# Reading a mixed-charge surface: a nanobody against a DUF4325 domain

Some protein surfaces offer a binder one broad greasy patch to cover. This one is less generous. Small hydrophobic spots sit among positive and negative side chains, so a binder has to fill the greasy places while putting each of its own charges beside a suitable neighbor.

The target is a DUF4325 domain-containing protein from Alphaproteobacteria, and the binder is a nanobody, a single antibody domain that reaches its target mainly through three loops, CDR1 to CDR3. All the structures here are computed models, and every outcome is a forecast of how binding shifts, not a laboratory measurement.

Target sequence: MDAVVNIAKDFSEFPFGRYESHGPFNGARFRNEKLLPLLLNGQSVLVDLSDARGLAASFLEEAFGGLVREGLSVEELRRLLKVVSNTDSSLVSEVWFYIEDAAKAVIH

Starting nanobody: QVQLVESGGGLVQPGGRLRLSCAASGFGNLLGLVQWYRQSPGTERELVAAIFWRDGITDYGDSVKGRFTISRDNAKTTVYLEMNSLKPEDTATYYCSAFKLGKRYWGRGTQVTVSS

Predicted starting complex, target first:
């Protein structure tokens, strides 16, 4: 069964930036505190992007592309990670683009 | 303390082989993506090979594909780079790299010299 992580409810309605220098509710913090503990234990995770505002490229790339840099392969993420948004379905495609793009940077 | 320590470099003739080691410590269960880079004087650092610690998936730069093999030893928390059919252009300092919670760490490097 999937663990559900809702960004707006469980983290912030207004997430922003990559790192602490950009603000407290940043992409690295979301990844490190809400995603990595679950995914590194092999737990399937559903991330609900609905109702969070300002999900900019920098936040999403650090939170999700950063999973690859922390050692979760695209194959493992396709198996464990689901992403949904009722408010902007294009964000789901954007998340997977960042994951794939980070995987290309692993060697190329 | 997070640490990456490379070893196994040396002088070898063209066509020779070497095995480099990267011993990792302080990563706990967060050791995931491990990469080998190399750099020759006057050039940019080049990404050579990568291994995902968790599932063993590997990838290689075009210039070394078919000649180099990256692997791991779980018991020793060590990543290896087996280098075969070495060429003078493989001469470089080889660096091991890994991320922990968004920060990239580097080893000190080990020198590989391929010369007649």
């Amino acid at each position: 069964m999937d663990a559900v992580v809702n960004i707006a409810k469980d983290f912030s309605e207004f997430p922003f930036g990559r790192y602490e220098s950009h603000g407290p509710f940043n992409g690295a913090r979301f990844r490190n505190e809400k995603l990595l503990p679950l995914l590194l234990n092999g737990q399937s995770v559903l991330v609900d992007l609905s109702d969070a505002r300002g999900l900019a490229a920098s936040f999403l790339e650090e939170a999700f592309g950063g999973l690859v840099r922390e050692g979760l392969s695209v194959e493992e993420l396709r198996r464990l990670l689901k992403v949904v948004s009722n408010t902007d379905s294009s964000l789901v495609s954007e998340v997977w683009f960042y994951i794939e793009d980070a995987a290309k940077a692993v060697i190329h | 303390q997070v640490q990456l320590v490379e070893s196994g470099g040396g002088l070898v003739q063209p066509g020779g082989r070497l095995r480099l080691s990267c011993a990792a410590s302080g990563f706990g269960n967060l050791l995931g993506l491990v990469q080998w880079y190399r750099q020759s004087p006057g050039t940019e650092r080049e990404l050579v090979a990568a291994i995902f610690w968790r599932d063993g998936i590997t990838d290689y730069g075009d210039s070394v594909k078919g000649r180099f093999t990256i692997s791991r030893d779980n018991a020793k928390t060590t990543v290896y780079l087996e280098m075969n059919s070495l060429k003078p252009e493989d001469t470089a300092t080889y660096y091991c790299s890994a991320f922990k919670l968004g920060k990239r760490y580097w080893g000190r490097g080990t020198q590989v010299t391929v010369s007649s």

Residues are numbered straight along each chain, not by an antibody scheme. In the starting model, the binder's L33 and L47 meet the target's V106, and F52 spans V68, G71, L72, S73 and V106. The binder's R54 forms a salt bridge with the target's E76, while D55 hydrogen-bonds to S73. In CDR3, F99 lies against R69, and the backbones of L101 and G102 hydrogen-bond to E70. Each edit below is tried on the best design so far, the parent sequence.

## 1. D to S at position 59

D59, in the binder's CDR2, rests against the target's I107. How does the variant with S here bind compared with the parent sequence?

It is predicted to bind more weakly, so the parent sequence stays as it was. S59 still rests against I107, so the contacts don't explain the drop. The edit does remove a negative charge, which may matter even though no charged partner shows up in the model.

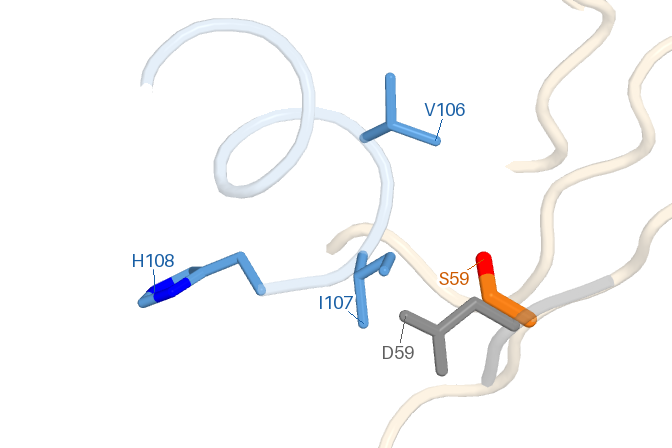
D to S at position 59, with the old side chain in gray, the new one in orange and the target's V106, I107 and H108 in blue. These views use one predicted model apiece and draw its polar contacts as dashes; the description keeps to bonds found in a majority of the models.

## 2. L to F at position 33

L33, in CDR1, touches both R69 and V106 on the target. Is the F variant a weaker or stronger partner?

Weaker, by a large predicted margin, and the edit is dropped. F33 keeps R69 but loses V106. Elsewhere in the binder, Q35 gives up its hydrogen bond to the backbone of V106, and F52 no longer reaches V106 either. The larger, aromatic ring probably fits poorly in a space that suits leucine.

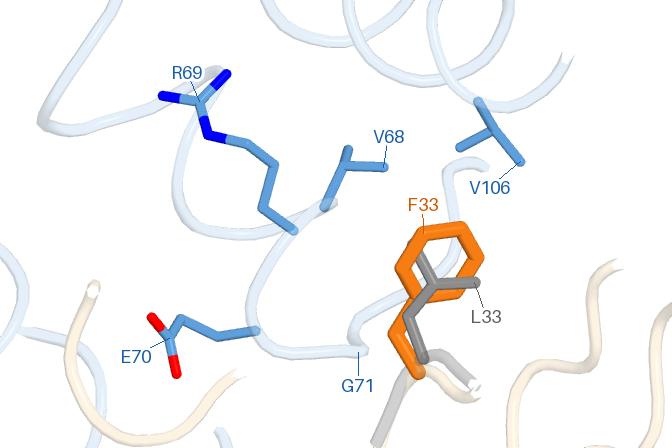
L to F at position 33, beside the target's V68, R69, E70, G71 and V106.

## 3. D to R at position 55

D55, in CDR2, hydrogen-bonds to the target's S73, although it also sits near E76, which carries the same negative charge. If the budget covers only variants that improve binding, does R at this position qualify?

It doesn't; predicted binding falls sharply, and the parent sequence stands. R55 lies against E76, an apparently better charge match, but it also comes near the target's positive R79. The hydrogen bond to S73 is gone, and the neighboring R54 loses its hold on L40. Reversing the charge here probably costs more than it brings.

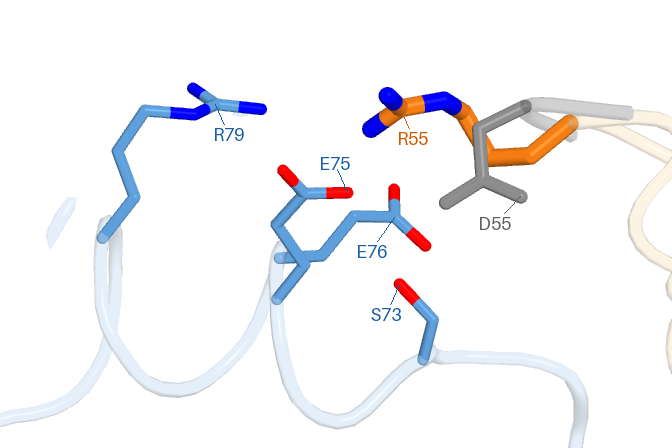
D to R at position 55, with the target's S73, E75, E76 and R79.

## 4. I to P at position 57

I57, also in CDR2, makes only slight contact with the target's S73 and E75. Is changing it to P harmful or helpful?

Neither, according to the prediction: the variant ranks about level with the parent sequence, which is kept. P57 still grazes S73 and no longer reaches E75. With so little contact to begin with, there was probably little to lose.

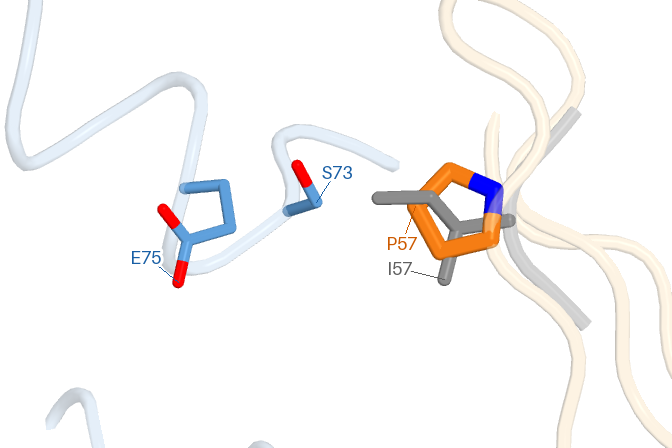
I to P at position 57, near the target's S73 and E75.

## 5. I to V at position 57

The same isoleucine, with its light touch on S73 and E75, can also be trimmed slightly. How does the V variant compare with the parent sequence?

It is expected to bind about as well, and the parent sequence again stays in place. V57 makes no lasting contact with the target. As with proline, the flat result fits a side chain at the margin of the interface.

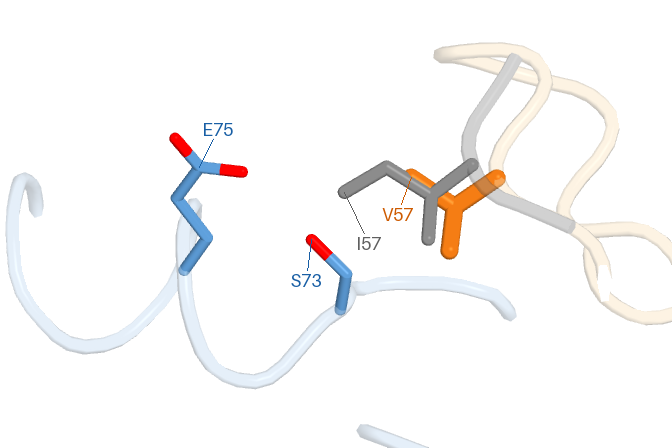
I to V at position 57, near the target's S73 and E75.

## 6. R to Q at position 54

R54, in CDR2, does several jobs at once. It forms a salt bridge with the target's E76, hydrogen-bonds to the backbone of L40 and lies along L40 and L72. Is the Q variant a weaker or stronger partner?

Much weaker, the model predicts, so R54 stays. The modelling gives no reliable placement for Q54, so its new contacts can't be read. What is certain is that glutamine has no charge and can't replace the salt bridge to E76, a likely part of the loss.

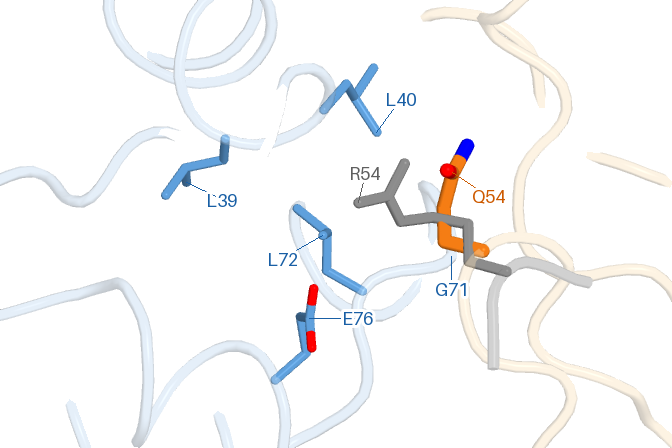
R to Q at position 54, with the target's L39, L40, G71, L72 and E76.

## 7. L to I at position 33

Back in CDR1, L33 touches the target's R69 and V106. Isoleucine has the same atoms in a different arrangement. Does this variant qualify for a budget reserved for improvements?

It doesn't; binding is predicted to drop a long way, and the edit is not carried forward. I33 keeps V106 and picks up V68, but it loses R69, and F52 loses V106. Size and greasiness hardly change, so the shape of the side chain probably matters here.

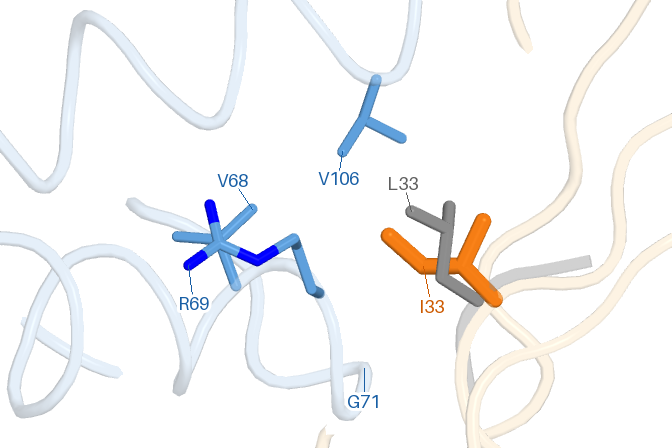
L to I at position 33, beside the target's V68, R69, G71 and V106.

## 8. R to V at position 54

This edit returns to the arginine that bridges to the target's E76 and covers L40 and L72. Would V be harmful or helpful?

Harmful, and by a wide predicted margin; the parent sequence keeps its arginine. V54 can't be placed with confidence. Like glutamine, valine lacks the positive charge that E76 pairs with, and it is also too short and greasy to hydrogen-bond through its side chain.

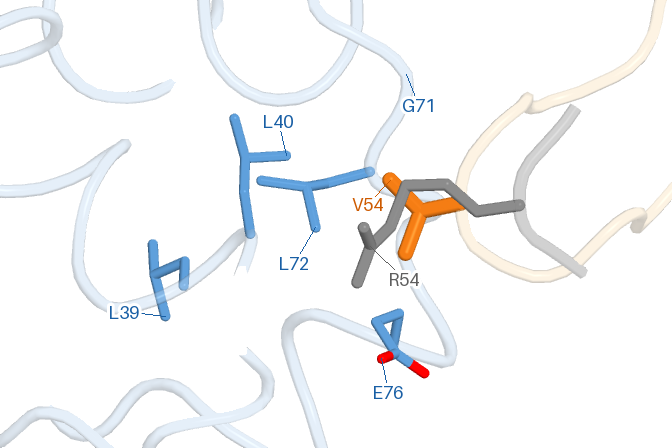
R to V at position 54, with the target's L39, L40, G71, L72 and E76.

## 9. D to Q at position 59

D59 rests against the target's I107. Glutamine is longer, still polar and uncharged. How does the Q variant bind compared with the parent sequence?

More weakly, the prediction says, and the parent sequence is unchanged. Q59 leaves I107 and only grazes A103. Q35 loses its hydrogen bond to the backbone of V106, and F52 loses V106 as well. As with serine, the negative charge is gone, which may contribute.

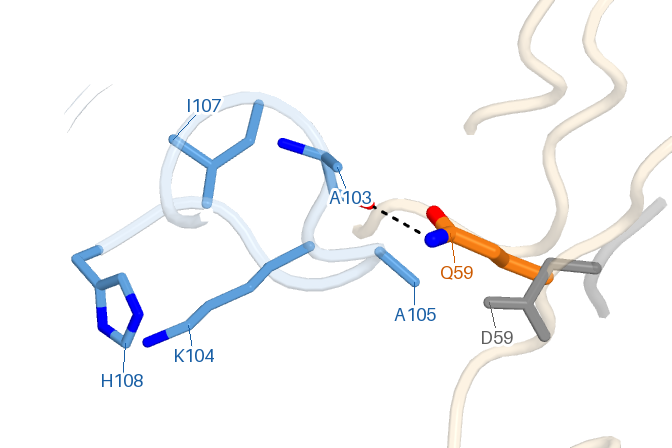
D to Q at position 59, near the target's A103, K104, A105, I107 and H108.

## 10. F to R at position 99

F99, in CDR3, lies against the target's R69. Is the variant with R here a weaker or stronger partner?

Stronger, by prediction, and the edit is carried forward: R99 now belongs to the parent sequence. R99 still lies against R69, an odd pairing of two positive charges. L33 loses its touch on R69, while R54 gains a hydrogen bond to the backbone of L39 and lies against E76. The negative E70 next to R69 may offset the repulsion, but the contacts don't settle why this edit helps.

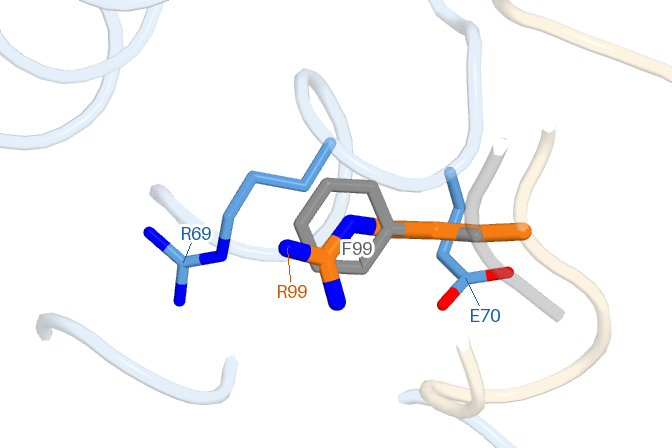
F to R at position 99, with the target's R69 and E70.

## 11. D to W at position 59

With R99 in place, D59 still rests against the target's I107. Does a large aromatic W here qualify as an improvement?

It doesn't; predicted binding falls steeply, and D59 remains. No trustworthy position emerges for W59, so its contacts are unknown. The edit swaps a small charged side chain for a bulky, mostly greasy one, and either change could be to blame.

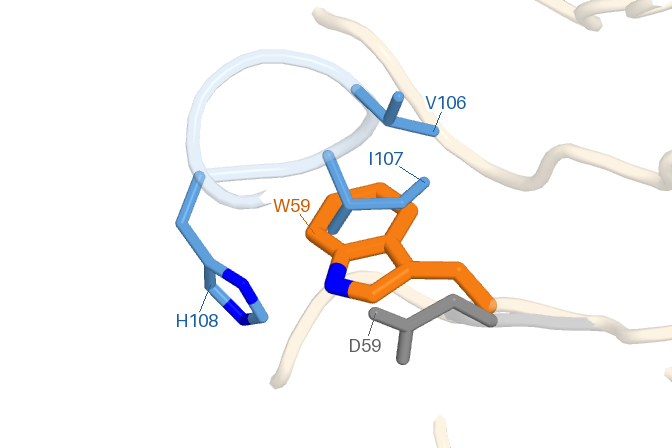
D to W at position 59, laid onto the earlier design's pose beside the target's V106, I107 and H108.

## 12. D to L at position 59

Leucine might seem a natural companion for the target's I107, the residue D59 rests against. Is this edit harmful or helpful?

Harmful, with a large predicted loss, so the parent sequence keeps D59. L59 has no dependable placement in the model. A greasy neighbor evidently isn't enough to make a greasy side chain welcome, and leucine also lacks aspartate's charge.

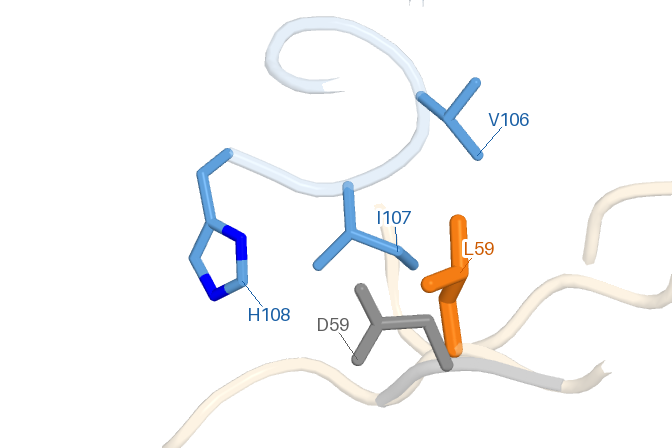
D to L at position 59, laid onto the earlier design's pose beside the target's V106, I107 and H108.

## 13. D to E at position 55

D55 hydrogen-bonds to the target's S73 while sitting near the negative E76. Glutamate keeps the charge and adds length. How does the E variant compare with the parent sequence?

It is predicted to bind more weakly, and D55 stays. E55 gains a salt bridge with R79, but it loses S73 and crowds the negative E75 and E76. Elsewhere, N29 gains a hydrogen bond to N41 and R99 reaches E70, while R54 loses its hydrogen bond to the backbone of L39. The added length probably carries the charge past its best spot.

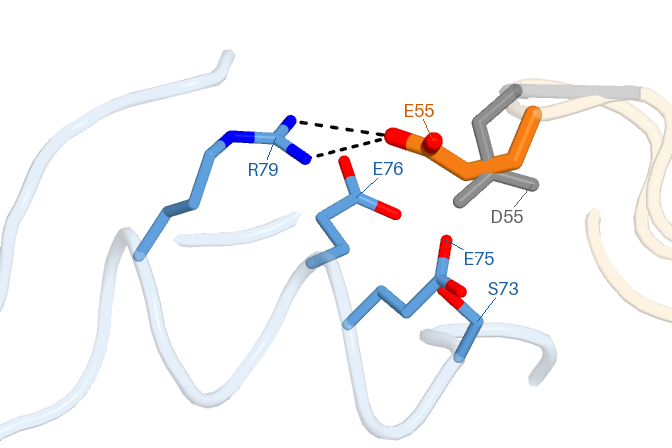
D to E at position 55, with the target's S73, E75, E76 and R79.

## 14. L to Y at position 33

In the parent sequence that now carries R99, L33 touches the target's V106. Is the Y variant a weaker or stronger partner?

Much weaker, as modelled, and L33 is kept. Y33 gets no believable placement. Like phenylalanine it brings a large ring, and it adds a polar hydroxyl, so a poor fit in leucine's space is the likely reading.

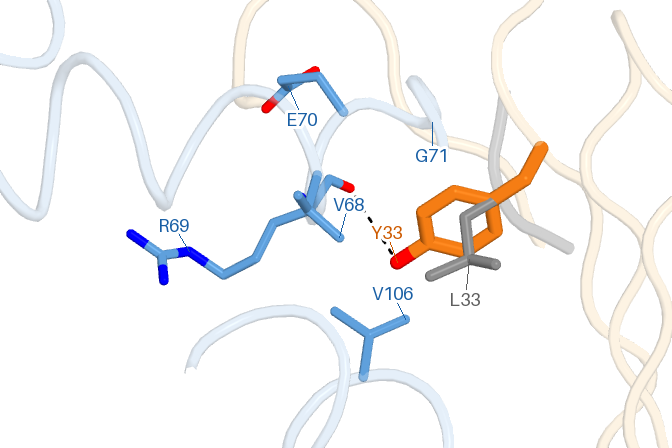
L to Y at position 33, beside the target's V68, R69, E70, G71 and V106.

## 15. D to W at position 55

D55 holds its hydrogen bond to the target's S73, with E76 close by. Would W at this position qualify as an improvement?

It wouldn't; binding is predicted to fall far, and the parent sequence is unchanged. The model can't place W55 reliably. Tryptophan is much bulkier than aspartate and has no negative charge, so it is unlikely to take over the same role.

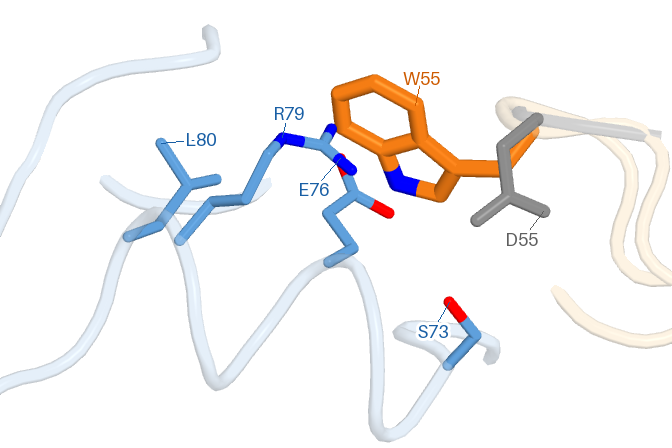
D to W at position 55, laid onto the earlier design's pose beside the target's S73, E76, R79 and L80.

## 16. W to V at position 53

W53 sits in CDR2 beside the busy R54, yet it has no lasting contact with the target itself. Is changing it to V harmful or helpful?

Helpful, the prediction suggests, and V53 joins R99 in the parent sequence. V53 makes no lasting contact either, so the interface doesn't explain the gain. Losing a large, greasy ring may suit the binder's own loop, but that is only a guess.

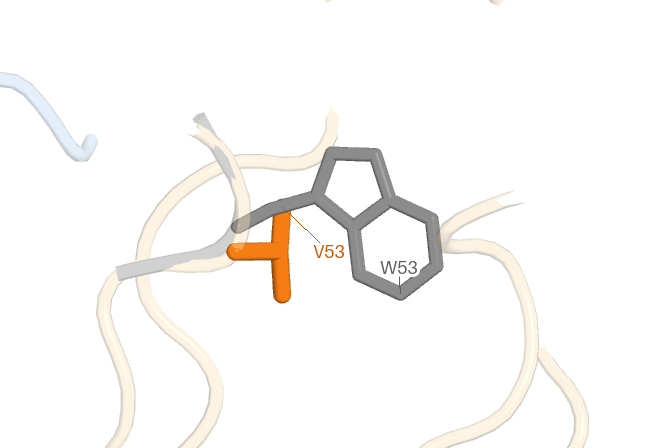
W to V at position 53, where no target residue is close enough to be drawn.

## 17. A to N at position 50

A50, in CDR2, lightly grazes the target's V106 and I107. How does the N variant bind compared with the parent sequence?

More weakly, by prediction, so A50 stays. N50 grazes the same two residues. N29 gains a hydrogen bond to N41 and L30 reaches L40, but F52 loses V106. A larger, polar side chain is probably a poor match for this greasy corner.

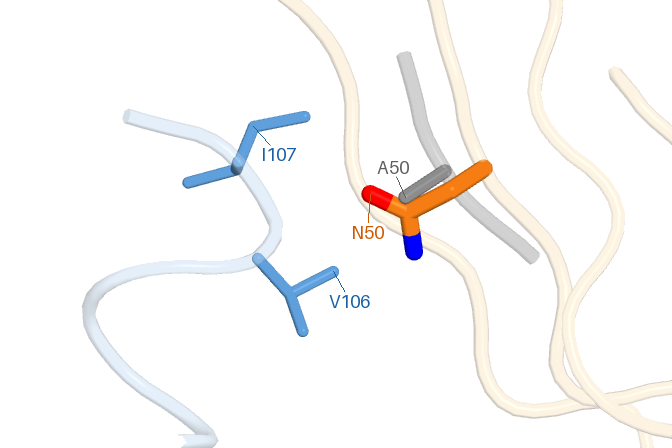
A to N at position 50, beside the target's V106 and I107.

## The design that comes out ahead

The best design is the starting nanobody with two edits, F to R at position 99 and W to V at position 53. Together they give a large predicted gain over the start, though whether it binds in reality is unknown.

Final nanobody: QVQLVESGGGLVQPGGRLRLSCAASGFGNLLGLVQWYRQSPGTERELVAAIFVRDGITDYGDSVKGRFTISRDNAKTTVYLEMNSLKPEDTATYYCSARKLGKRYWGRGTQVTVSS

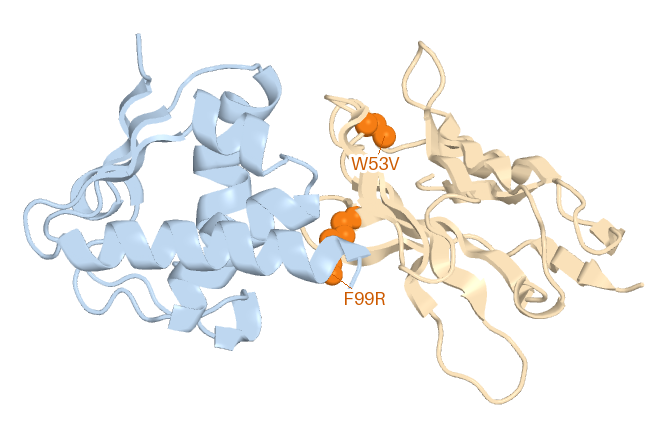
The whole final complex, with the target in pale blue, the binder in pale orange and the side chains at positions 53 and 99 as orange spheres.

## What this target wants from a binder

The predictions favor a compact greasy contact from CDR1, with leucine at position 33 facing V106 and R69. Phenylalanine, tyrosine and even isoleucine all cost a great deal there, so "any hydrophobic residue" is too loose a rule. Alanine at position 50 is also favored over asparagine, next to V106 and I107.

In CDR2, they favor a positive arginine at position 54, facing E76 and L40; neither neutral replacement holds up. Position 55 wants a short, negative side chain that can reach S73. Glutamate keeps the charge but still loses ground, and arginine and tryptophan fare worse. Position 59 favors aspartate over serine, glutamine, leucine and tryptophan. The greasy pair loses most, and the reason for aspartate's advantage remains uncertain.

Position 57 is forgiving, at least toward proline and valine. Arginine is favored over phenylalanine at position 99 and valine over tryptophan at position 53, but the contacts explain neither gain well. Q35, L47, F52, L101 and G102 also hold the modelled interface together, though no edits test them here.

What to avoid, then, is bulk at positions 33, 55 and 59, loss of the positive charge at 54, and the assumption that a greasy target residue always calls for a greasy partner.